User: The target is 4-carboxymuconolactone decarboxylase from Streptomycetaceae: MHTFGDSWTRTALSTHDRSLVSVAIAATLGAFEPLRGQLRIALNNGVTRDEIVDLFIHLAAYAGAARAFETYQVALSVFAENTSSNPVESA

The starting binder is a nanobody, numbered sequentially along its chain: QVQLVESGGGLVQAGGSLRLSCAASGSISIYDPMGWYRQAPGKQRELVATILGETLTYYADSVKGRFTISRDNAKNTVYLQMNSLKPEDTAVYYCRHQGFRSSSADDYWGQGTQVTVSS

Predicted structure:
């Protein structure tokens, strides 16, 4: 990813947990393009779609349902990238 | 490709209740928000309620406390329980499914079910 890897190499938080934190921060701030990037990273680091849904449900209790639904639209677009058709890739 | 079929609409007296159902063809992902919208004659279609998963809900202010959205993912069905109905709730109610998008919003909509609330 970026050369900001110092925070990503610390051991008290796993890469998986750091990805969840990064998604939550970007979603809470309404930073749509940073959120898109963090969601891609989270999926690549093994965060599941179920975990992302639970994250947004949890987030809604703190940042409000309106913000959570608004930013979840970004997650839908990222999920579509992973299942969107490249016809050659569908095997 | 998702097809949505609404049911449960009808004529009801003010103060009454109706339960709308929206059955989806195929498997519906817990990751796909579903919701209900309504359109009264001469007005724009407006959000009524939306749900993500089984528990995260959001409601228009005009229906809070009176309407409840729920979903049964095993049955691919979303419900709208409408209580304390008012004449201003009269509209065609549409089910919406927000599926995957490649670069734009591709949504699926039902054909609509009429709800008429008489005074």
């Amino acid at each position: 990813m970026h050369t900001f890897g110092d925070s990503w190499t610390r051991t008290a938080l796993s890469t998986h947990d750091r990805s969840l934190v990064s998604v939550a921060i970007a979603a809470t701030l309404g930073a749509f393009e940073p959120l898109r990037g963090q969601l891609r990273i989270a999926l690549n680091n093994g965060v599941t779609r179920d975990e992302i849904v639970d994250l947004f449900i949890h987030l809604a209790a703190y940042a409000g349902a309106a913000r959570a639904f608004e930013t979840y639209q970004v997650a839908l677009s990222v999920f579509a990238e992973n299942t969107s058709s490249n016809p050659v890739e569908s095997a | 490709q998702v097809q949505l079929v609404e049911s449960g609409g009808g004529l009801v007296q003010a103060g009454g209740s109706l339960r709308l159902s929206c059955a989806a063809s195929g498997s519906i992902s817990i990751y796909d928000p579903m919701g209900w919208y309504r359109q009264a004659p001469g007005k724009q279609r407006e959000l009524v309620a939306t749900i993500l998963g089984e528990t995260l809900t959001y409601y228009a202010d005009s229906v809070k406390g009176r309407f409840t959205i729920s979903r049964d993912n095993a049955k691919n069905t979303v419900y709208l329980q409408m209580n304390s109905l008012k004449p201003e709730d009269t509209a065609v109610y549409y089910c919406r499914h927000q599926g995957f998008r490649s670069s734009s919003a591709d949504d699926y909509w039902g054909q609509g079910t009429q709800v008429t609330v008489s005074s």

How does it sit on the target?

Expert: It has no reliably predicted pose, so no contacts can be assigned. Every structure and outcome here is computed, with no measured affinity behind it. Each candidate is compared with the template, the best design so far.

User: I need a binder at least as good as the template. Does one with arginine in place of Tyr31 (CDR1), plus threonine in place of Gly99 and serine in place of Arg101 (CDR3), clear that bar?

Expert: No, it is predicted to fall short. Its pose is uncertain too, so no contacts explain why.

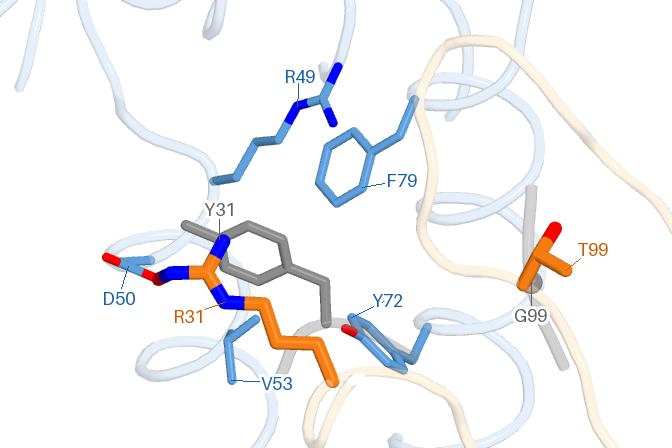
Arginine at binder position 31 and threonine at 99, with old side chains gray, new ones orange and target residues, including Asp50 and Tyr72, blue. In every panel, a dashed line is a polar contact in that particular model; the text counts only contacts that most of the models share.

User: Is valine in place of Leu56, in CDR2, likely to strengthen binding?

Expert: No, it is predicted to weaken it. The smaller side chain yields no dependable pose.

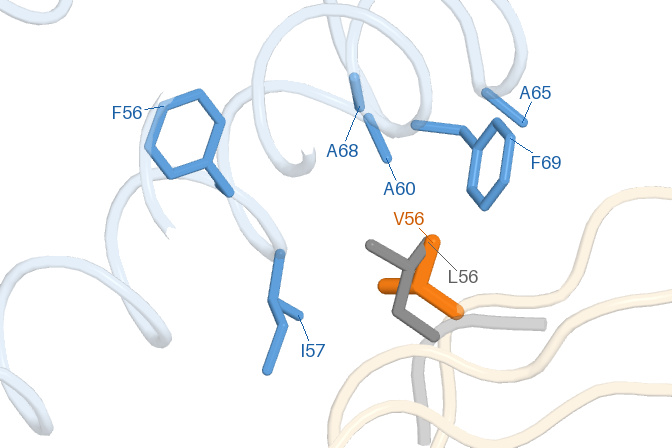
Valine at binder position 56, with target Ile57, Ala60 and Phe69.

User: Weaker or stronger with asparagine in place of Leu56?

Expert: Weaker, as modelled. The side chain turns polar, and the placement stays unresolved.

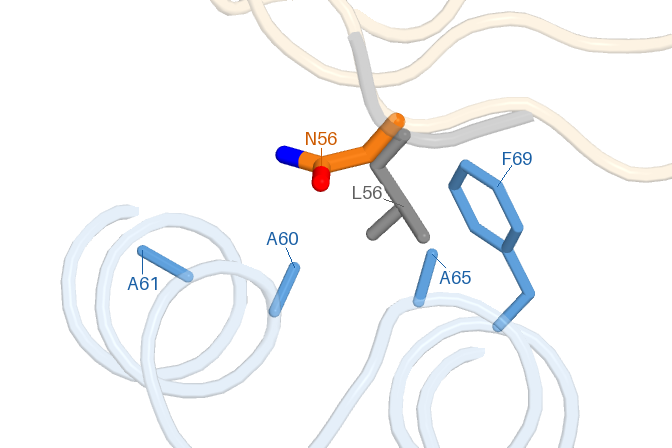
Asparagine at binder position 56, the old binder overlaid, with target Ala60, Ala65 and Phe69.

User: And isoleucine in place of Leu56: tighter, looser or the same?

Expert: Looser, by prediction, although only the branching changes. There is no trustworthy interface to explain it.

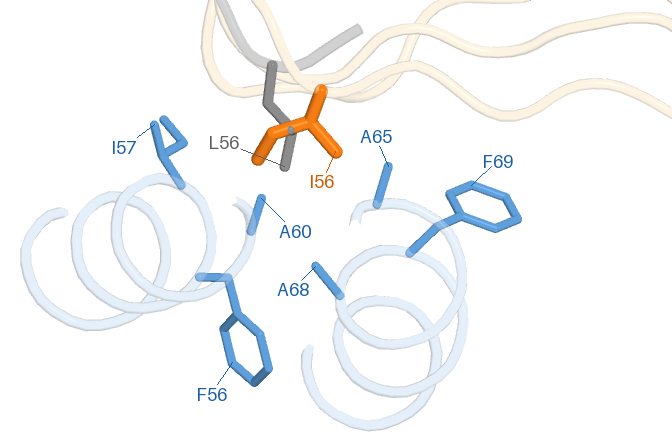
Isoleucine at binder position 56, with target Ile57, Ala65 and Phe69.

User: How does asparagine in place of Leu52, also in CDR2, affect the bound state?

Expert: It is predicted to destabilise it, again without a settled pose.

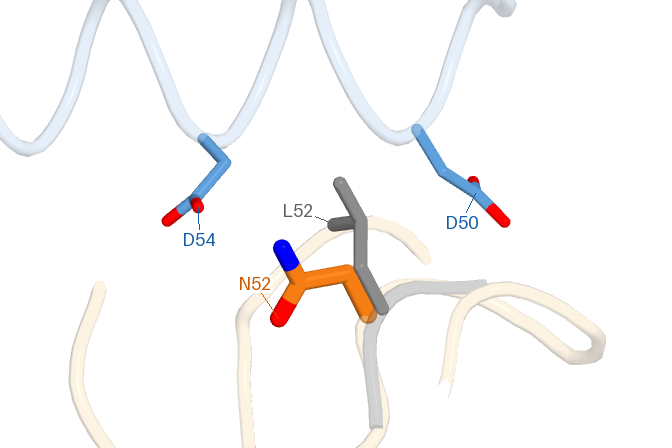
Asparagine at binder position 52, the old binder overlaid, with target Asp50 and Asp54.

User: Evaluate tyrosine in place of Leu56, phenylalanine in place of Tyr58 and lysine in place of Arg101.

Expert: A worse binder, as computed. The pose remains doubtful, and the starting design stays the template.

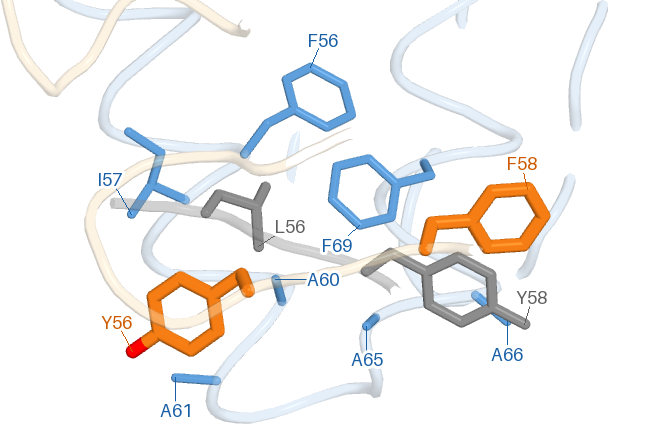
Tyrosine at binder position 56 and phenylalanine at 58, with target Ile57, Ala66 and Phe69.

User: Does a candidate with arginine in place of Tyr31, valine in place of Leu56 and leucine in place of Tyr58 clear the bar?

Expert: Yes, it is predicted to surpass it by far, and becomes the template. A clear pose appears on the target's helices. The binder's Arg31 forms salt bridges with the target's Asp50 and Asp54, rests against Val53 and makes a backbone hydrogen bond with Tyr72. The binder's Val56 nestles among the target's Ile57, Ala60, Ala65 and Phe69, while Leu58 meets Ala66 and Phe69.

Aliphatic side chains plausibly suit that nonpolar patch. Arg31 and Val56 each appear in earlier, poorer candidates, so Leu58 or the combination may matter, but no mutation can take sole credit.

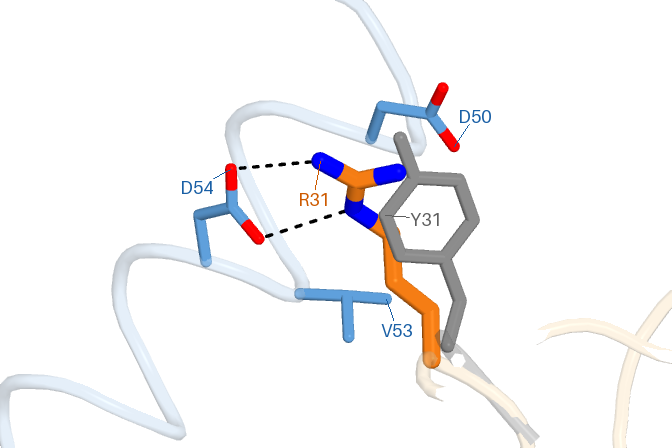
Arginine at binder position 31, the old binder overlaid, with target Asp50, Val53 and Asp54.

User: In CDR3, Phe100 lies against the target's Arg49, Leu76 and Phe79. Ser102 grazes the target's Arg49 and Thr83, and Ala105 grazes its Leu76. Are tyrosine in place of Phe100, aspartate in place of Ser102 and valine in place of Ala105 likely to strengthen binding?

Expert: Yes, the prediction improves, and this candidate becomes the template. Tyr100 keeps the old contacts, reaches the target's Val53 and Tyr72, and hydrogen bonds with Asp50 and, through backbone, Arg49. Val105 fits against the target's Leu76, Phe79 and Ala80, while Asp102 only skims Arg49. The added hydroxyl and fuller nonpolar packing probably help, though their shares cannot be separated.

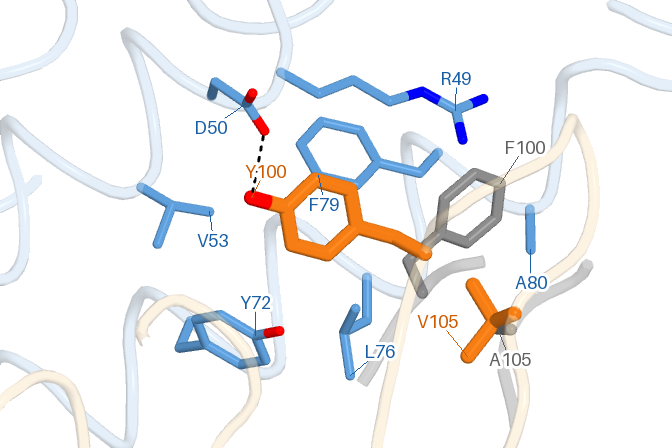
Tyrosine at binder position 100 and valine at 105, with target Asp50, Leu76 and Phe79.

User: Leu58 covers the target's Ala66 and Phe69, while the binder's Ile51 and Gly99 brush target Phe69 and Leu76 respectively. Weaker or stronger with methionine in place of Ile51, serine in place of Leu58 and serine in place of Gly99?

Expert: Much weaker, by prediction. Ser58 reaches only the target's Ala65, and Met51 and Ser99 make no lasting contact. Despite some new contacts elsewhere, the binder's Val56 loses target Phe69 and Arg31 loses its salt bridge to Asp50. Stripping away leucine's nonpolar bulk may unsettle the interface, though the other mutations could contribute.

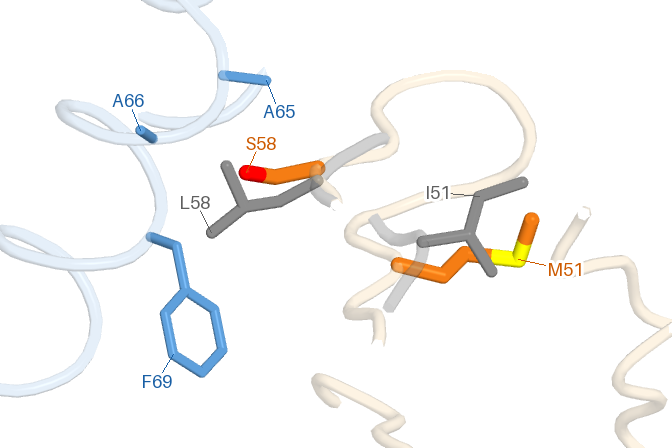
Serine at binder position 58 and methionine at 51, with target Ala65, Ala66 and Phe69.

User: Leu52 touches the target's Ile57, Phe69 and Tyr72. Gln98 hydrogen bonds with the target's Gln73 and touches Leu76, and Tyr100 spans target Arg49 to Phe79. What is the verdict on aspartate in place of Leu52, tyrosine in place of Gln98 and tryptophan in place of Tyr100?

Expert: Far looser, as modelled, with no reliable pose left. A charge among nonpolar neighbours could be responsible, as could crowding by either larger ring.

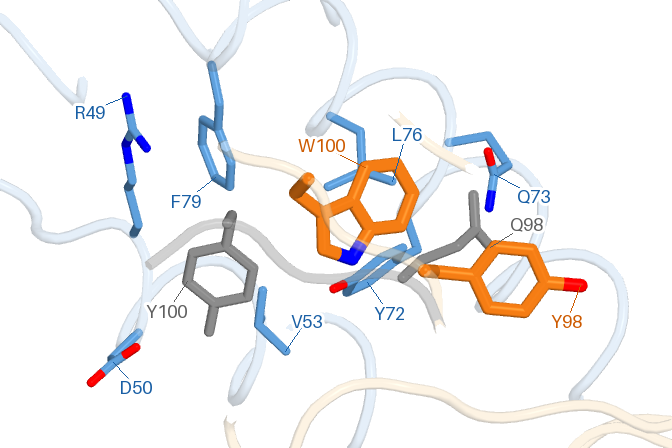
Tryptophan at binder position 100 and tyrosine at 98, overlaid on the earlier pose, with target Asp50, Gln73 and Leu76.

User: Arg31 pairs with the target's Asp50 and Asp54, while Thr50 and Val56 both touch the target's Phe69. What do methionine in place of Arg31, tyrosine in place of Thr50 and histidine in place of Val56 do to the bound state?

Expert: They are predicted to destabilise it greatly, and the pose becomes uncertain. Methionine cannot form salt bridges, and the new rings may crowd the target's Phe69, but the cause is not isolated.

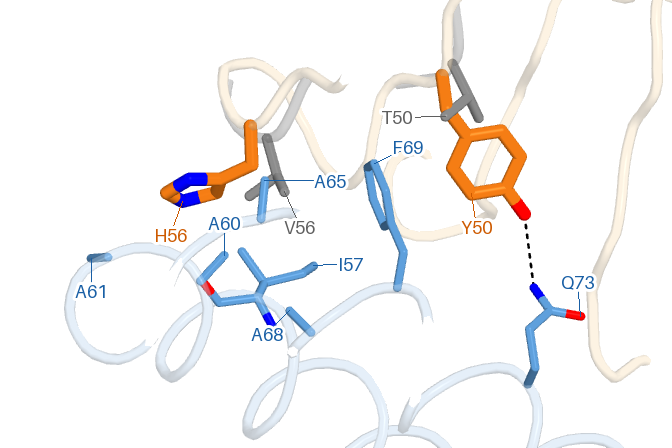
Histidine at binder position 56 and tyrosine at 50, with target Ile57, Phe69 and Gln73.

User: Pro33, in CDR1, rests on the target's Tyr72. Evaluate valine in place of Pro33.

Expert: A better binder by prediction, and the new template. Val33 touches both Tyr72 and Phe69 of the target. The binder's Tyr100 gains packing against target Asp50, while Arg31 loses packing against Asp54 but keeps the salt bridge. This lone mutation probably helps by fitting a branched side chain against both rings.

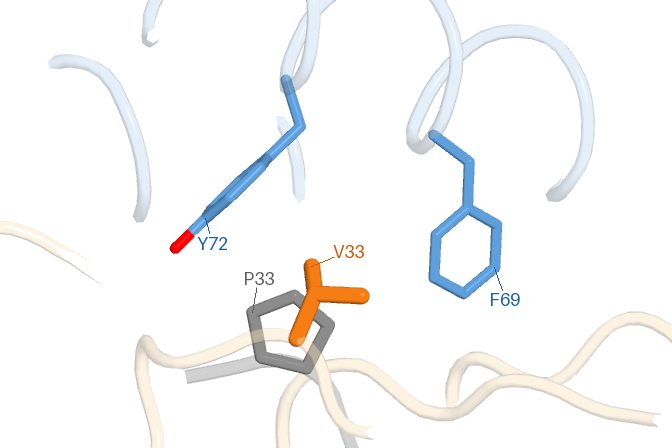
Valine at binder position 33, with target Phe69 and Tyr72.

User: Val56 sits among the target's Ile57, Ala60, Ala65 and Phe69. Does isoleucine in place of Val56 clear the bar?

Expert: Yes, it is predicted to roughly match the template, which keeps valine. Ile56 has the same partners, though the binder's Tyr100 loses target Tyr72. The extra carbon seems tolerated without adding anything.

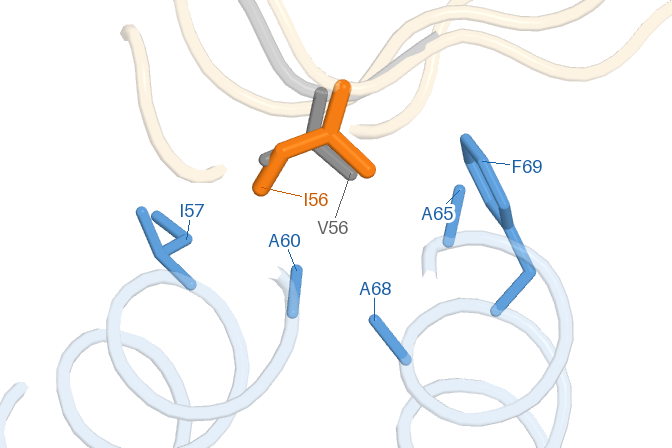
Isoleucine at binder position 56, with target Ile57, Ala60, Ala65 and Phe69.

User: Leu52 and Val105 occupy their nonpolar patches, and Ser103 brushes the target's Arg49 and the loop from Asn82 to Ser84. Are glutamine in place of Leu52, glycine in place of Ser103 and isoleucine in place of Val105 likely to strengthen binding?

Expert: No, they are predicted to weaken it sharply, leaving no dependable pose. A polar amide beside the target's Ile57 and Phe69 is one suspect, but a floppier CDR3 or extra bulk at 105 could also matter.

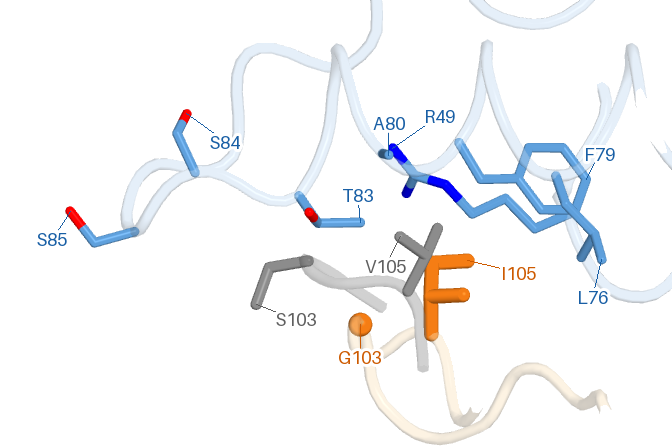
Isoleucine at binder position 105 and glycine at 103, with target Leu76, Phe79 and Thr83.

User: Arg31 still forms salt bridges with the target's Asp50 and Asp54. Weaker or stronger with tyrosine in place of Arg31?

Expert: Neither: predicted binding is about the same, and the template keeps arginine. Tyr31 lies along the target's Asp50, Val53, Asp54 and Ile57 and retains the backbone hydrogen bond with Tyr72. The binder's Ser104 loses its backbone hydrogen bond with target Arg49. Broader packing apparently compensates, so the salt bridges look dispensable.

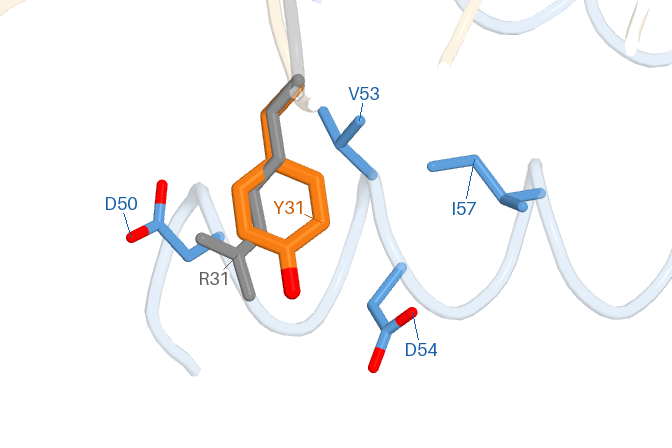
Tyrosine at binder position 31, with target Asp50, Val53, Asp54 and Ile57.

User: Next to Arg31, Asp32 just reaches the target's Tyr72, while Gln98 bonds with the target's Gln73. Your verdict on glutamate in place of Arg31, glutamate in place of Asp32 and phenylalanine in place of Gln98?

Expert: Much looser, as computed, and the placement becomes unreliable. Glu31 would face the target's aspartates and probably be repelled, and phenylalanine cannot make glutamine's side-chain hydrogen bonds. Neither effect is isolated.

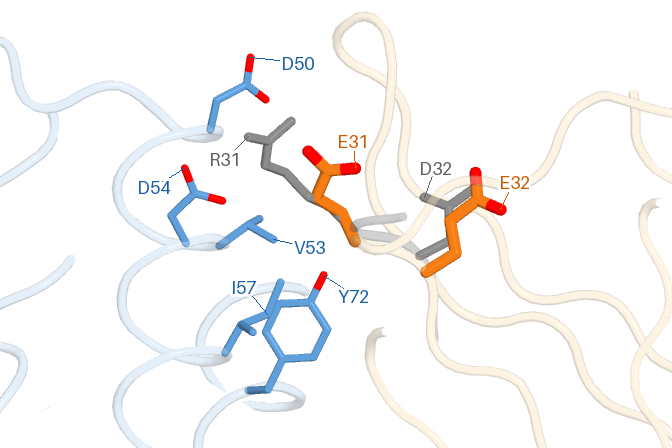
Glutamates at binder positions 31 and 32, with target Asp50, Asp54 and Tyr72.

User: Tyr100 contacts the target's Arg49, Asp50, Val53, Tyr72, Leu76 and Phe79, whereas Asp32 and Ile51 hardly reach the target. How do phenylalanine in place of Asp32, methionine in place of Ile51 and asparagine in place of Tyr100 affect the bound state?

Expert: The prediction is strong destabilisation. Asn100 retains only the target's Phe79, while Phe32 and Met51 remain marginal. Losing the ring and its hydrogen bond to target Asp50 is the likeliest cause, though the other mutations may add to it.

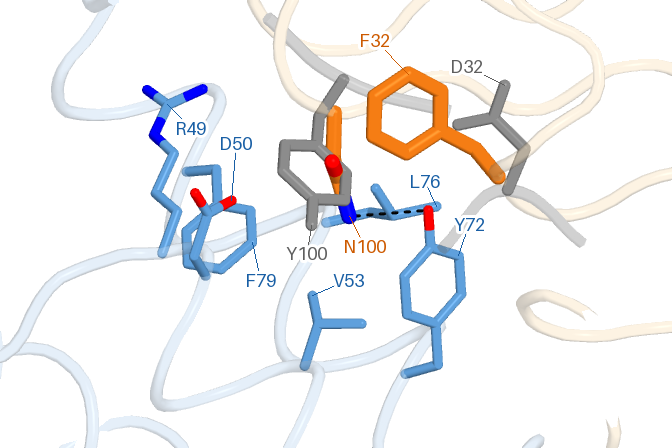
Asparagine at binder position 100 and phenylalanine at 32, with target Asp50, Tyr72 and Phe79.

User: Asp102 only skims the target's Arg49. Evaluate tyrosine in place of Asp102.

Expert: About equivalent by prediction, so the template stands. Tyr102 finds no steady partner, and the binder's Gln98, Tyr100 and Arg101 give up some contact without evident cost. Position 102 seems peripheral.

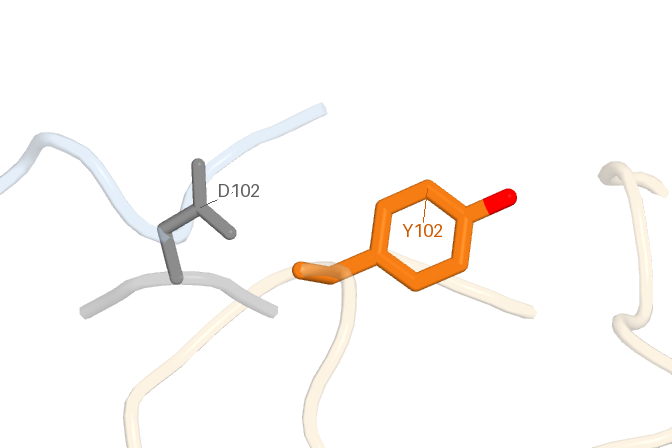
Tyrosine at binder position 102, the old binder overlaid, with no target residue close enough to draw.

User: Leu52 lies against the target's Ile57, Phe69 and Tyr72. Does tyrosine in place of Leu52 clear the bar?

Expert: No, it is predicted to fall far short. Tyr52 touches the target's Ile57 and Ala68 and hydrogen bonds with the backbone of Ala68 and Phe69. But it no longer packs against Phe69 or Tyr72, and the binder's Val56 also loses Phe69. The new bonds apparently cannot replace leucine's snug nonpolar fit.

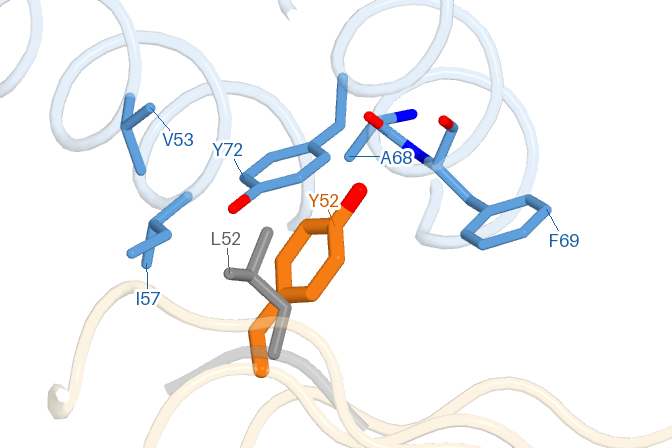
Tyrosine at binder position 52, with target Ile57, Ala68, Phe69 and Tyr72.

User: Which design is best overall?

Expert: The template that gains Val33 and also carries Arg31, Val56, Leu58, Tyr100, Asp102 and Val105. It is predicted to bind far better than the start, with a confidently modelled interface.

Its sequence is: QVQLVESGGGLVQAGGSLRLSCAASGSISIRDVMGWYRQAPGKQRELVATILGETVTLYADSVKGRFTISRDNAKNTVYLQMNSLKPEDTAVYYCRHQGYRDSSVDDYWGQGTQVTVSS

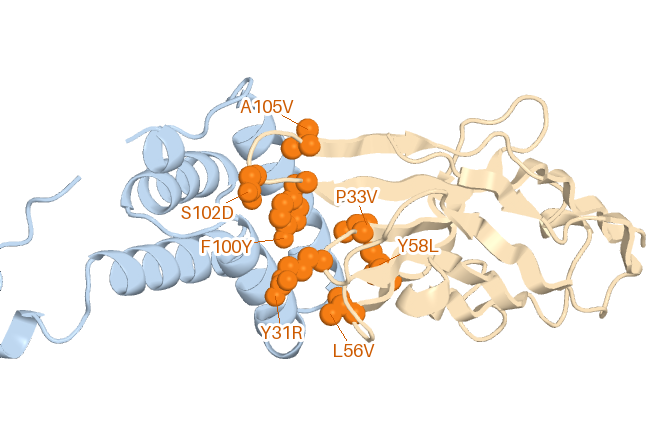
The final complex, with the target pale blue, the binder pale orange and side chains that differ from the start as orange spheres.

User: What does this target want from a binder?

Expert: The predictions favor aliphatic side chains around the target's Phe69: valine at binder position 33, leucine at 52 and 58, and valine or isoleucine at 56, with Thr50 alongside. In CDR3 they favor Tyr100, which combines broad packing with a hydrogen bond to target Asp50, and Val105 against target Leu76, Phe79 and Ala80. The binder's Gln98 bonds with target Gln73, and Arg101 and Ser104 make backbone hydrogen bonds with target Arg49. Binder position 31 accepts arginine or tyrosine, and 102 aspartate or tyrosine.

The clearest thing to avoid is tyrosine at binder position 52, and polar residues there also fare poorly. On weaker evidence, from combined mutations, the predictions disfavor an acid at 31, small polar residues at 58 or 100, tryptophan at 100, and rings at 50, 56 or 98.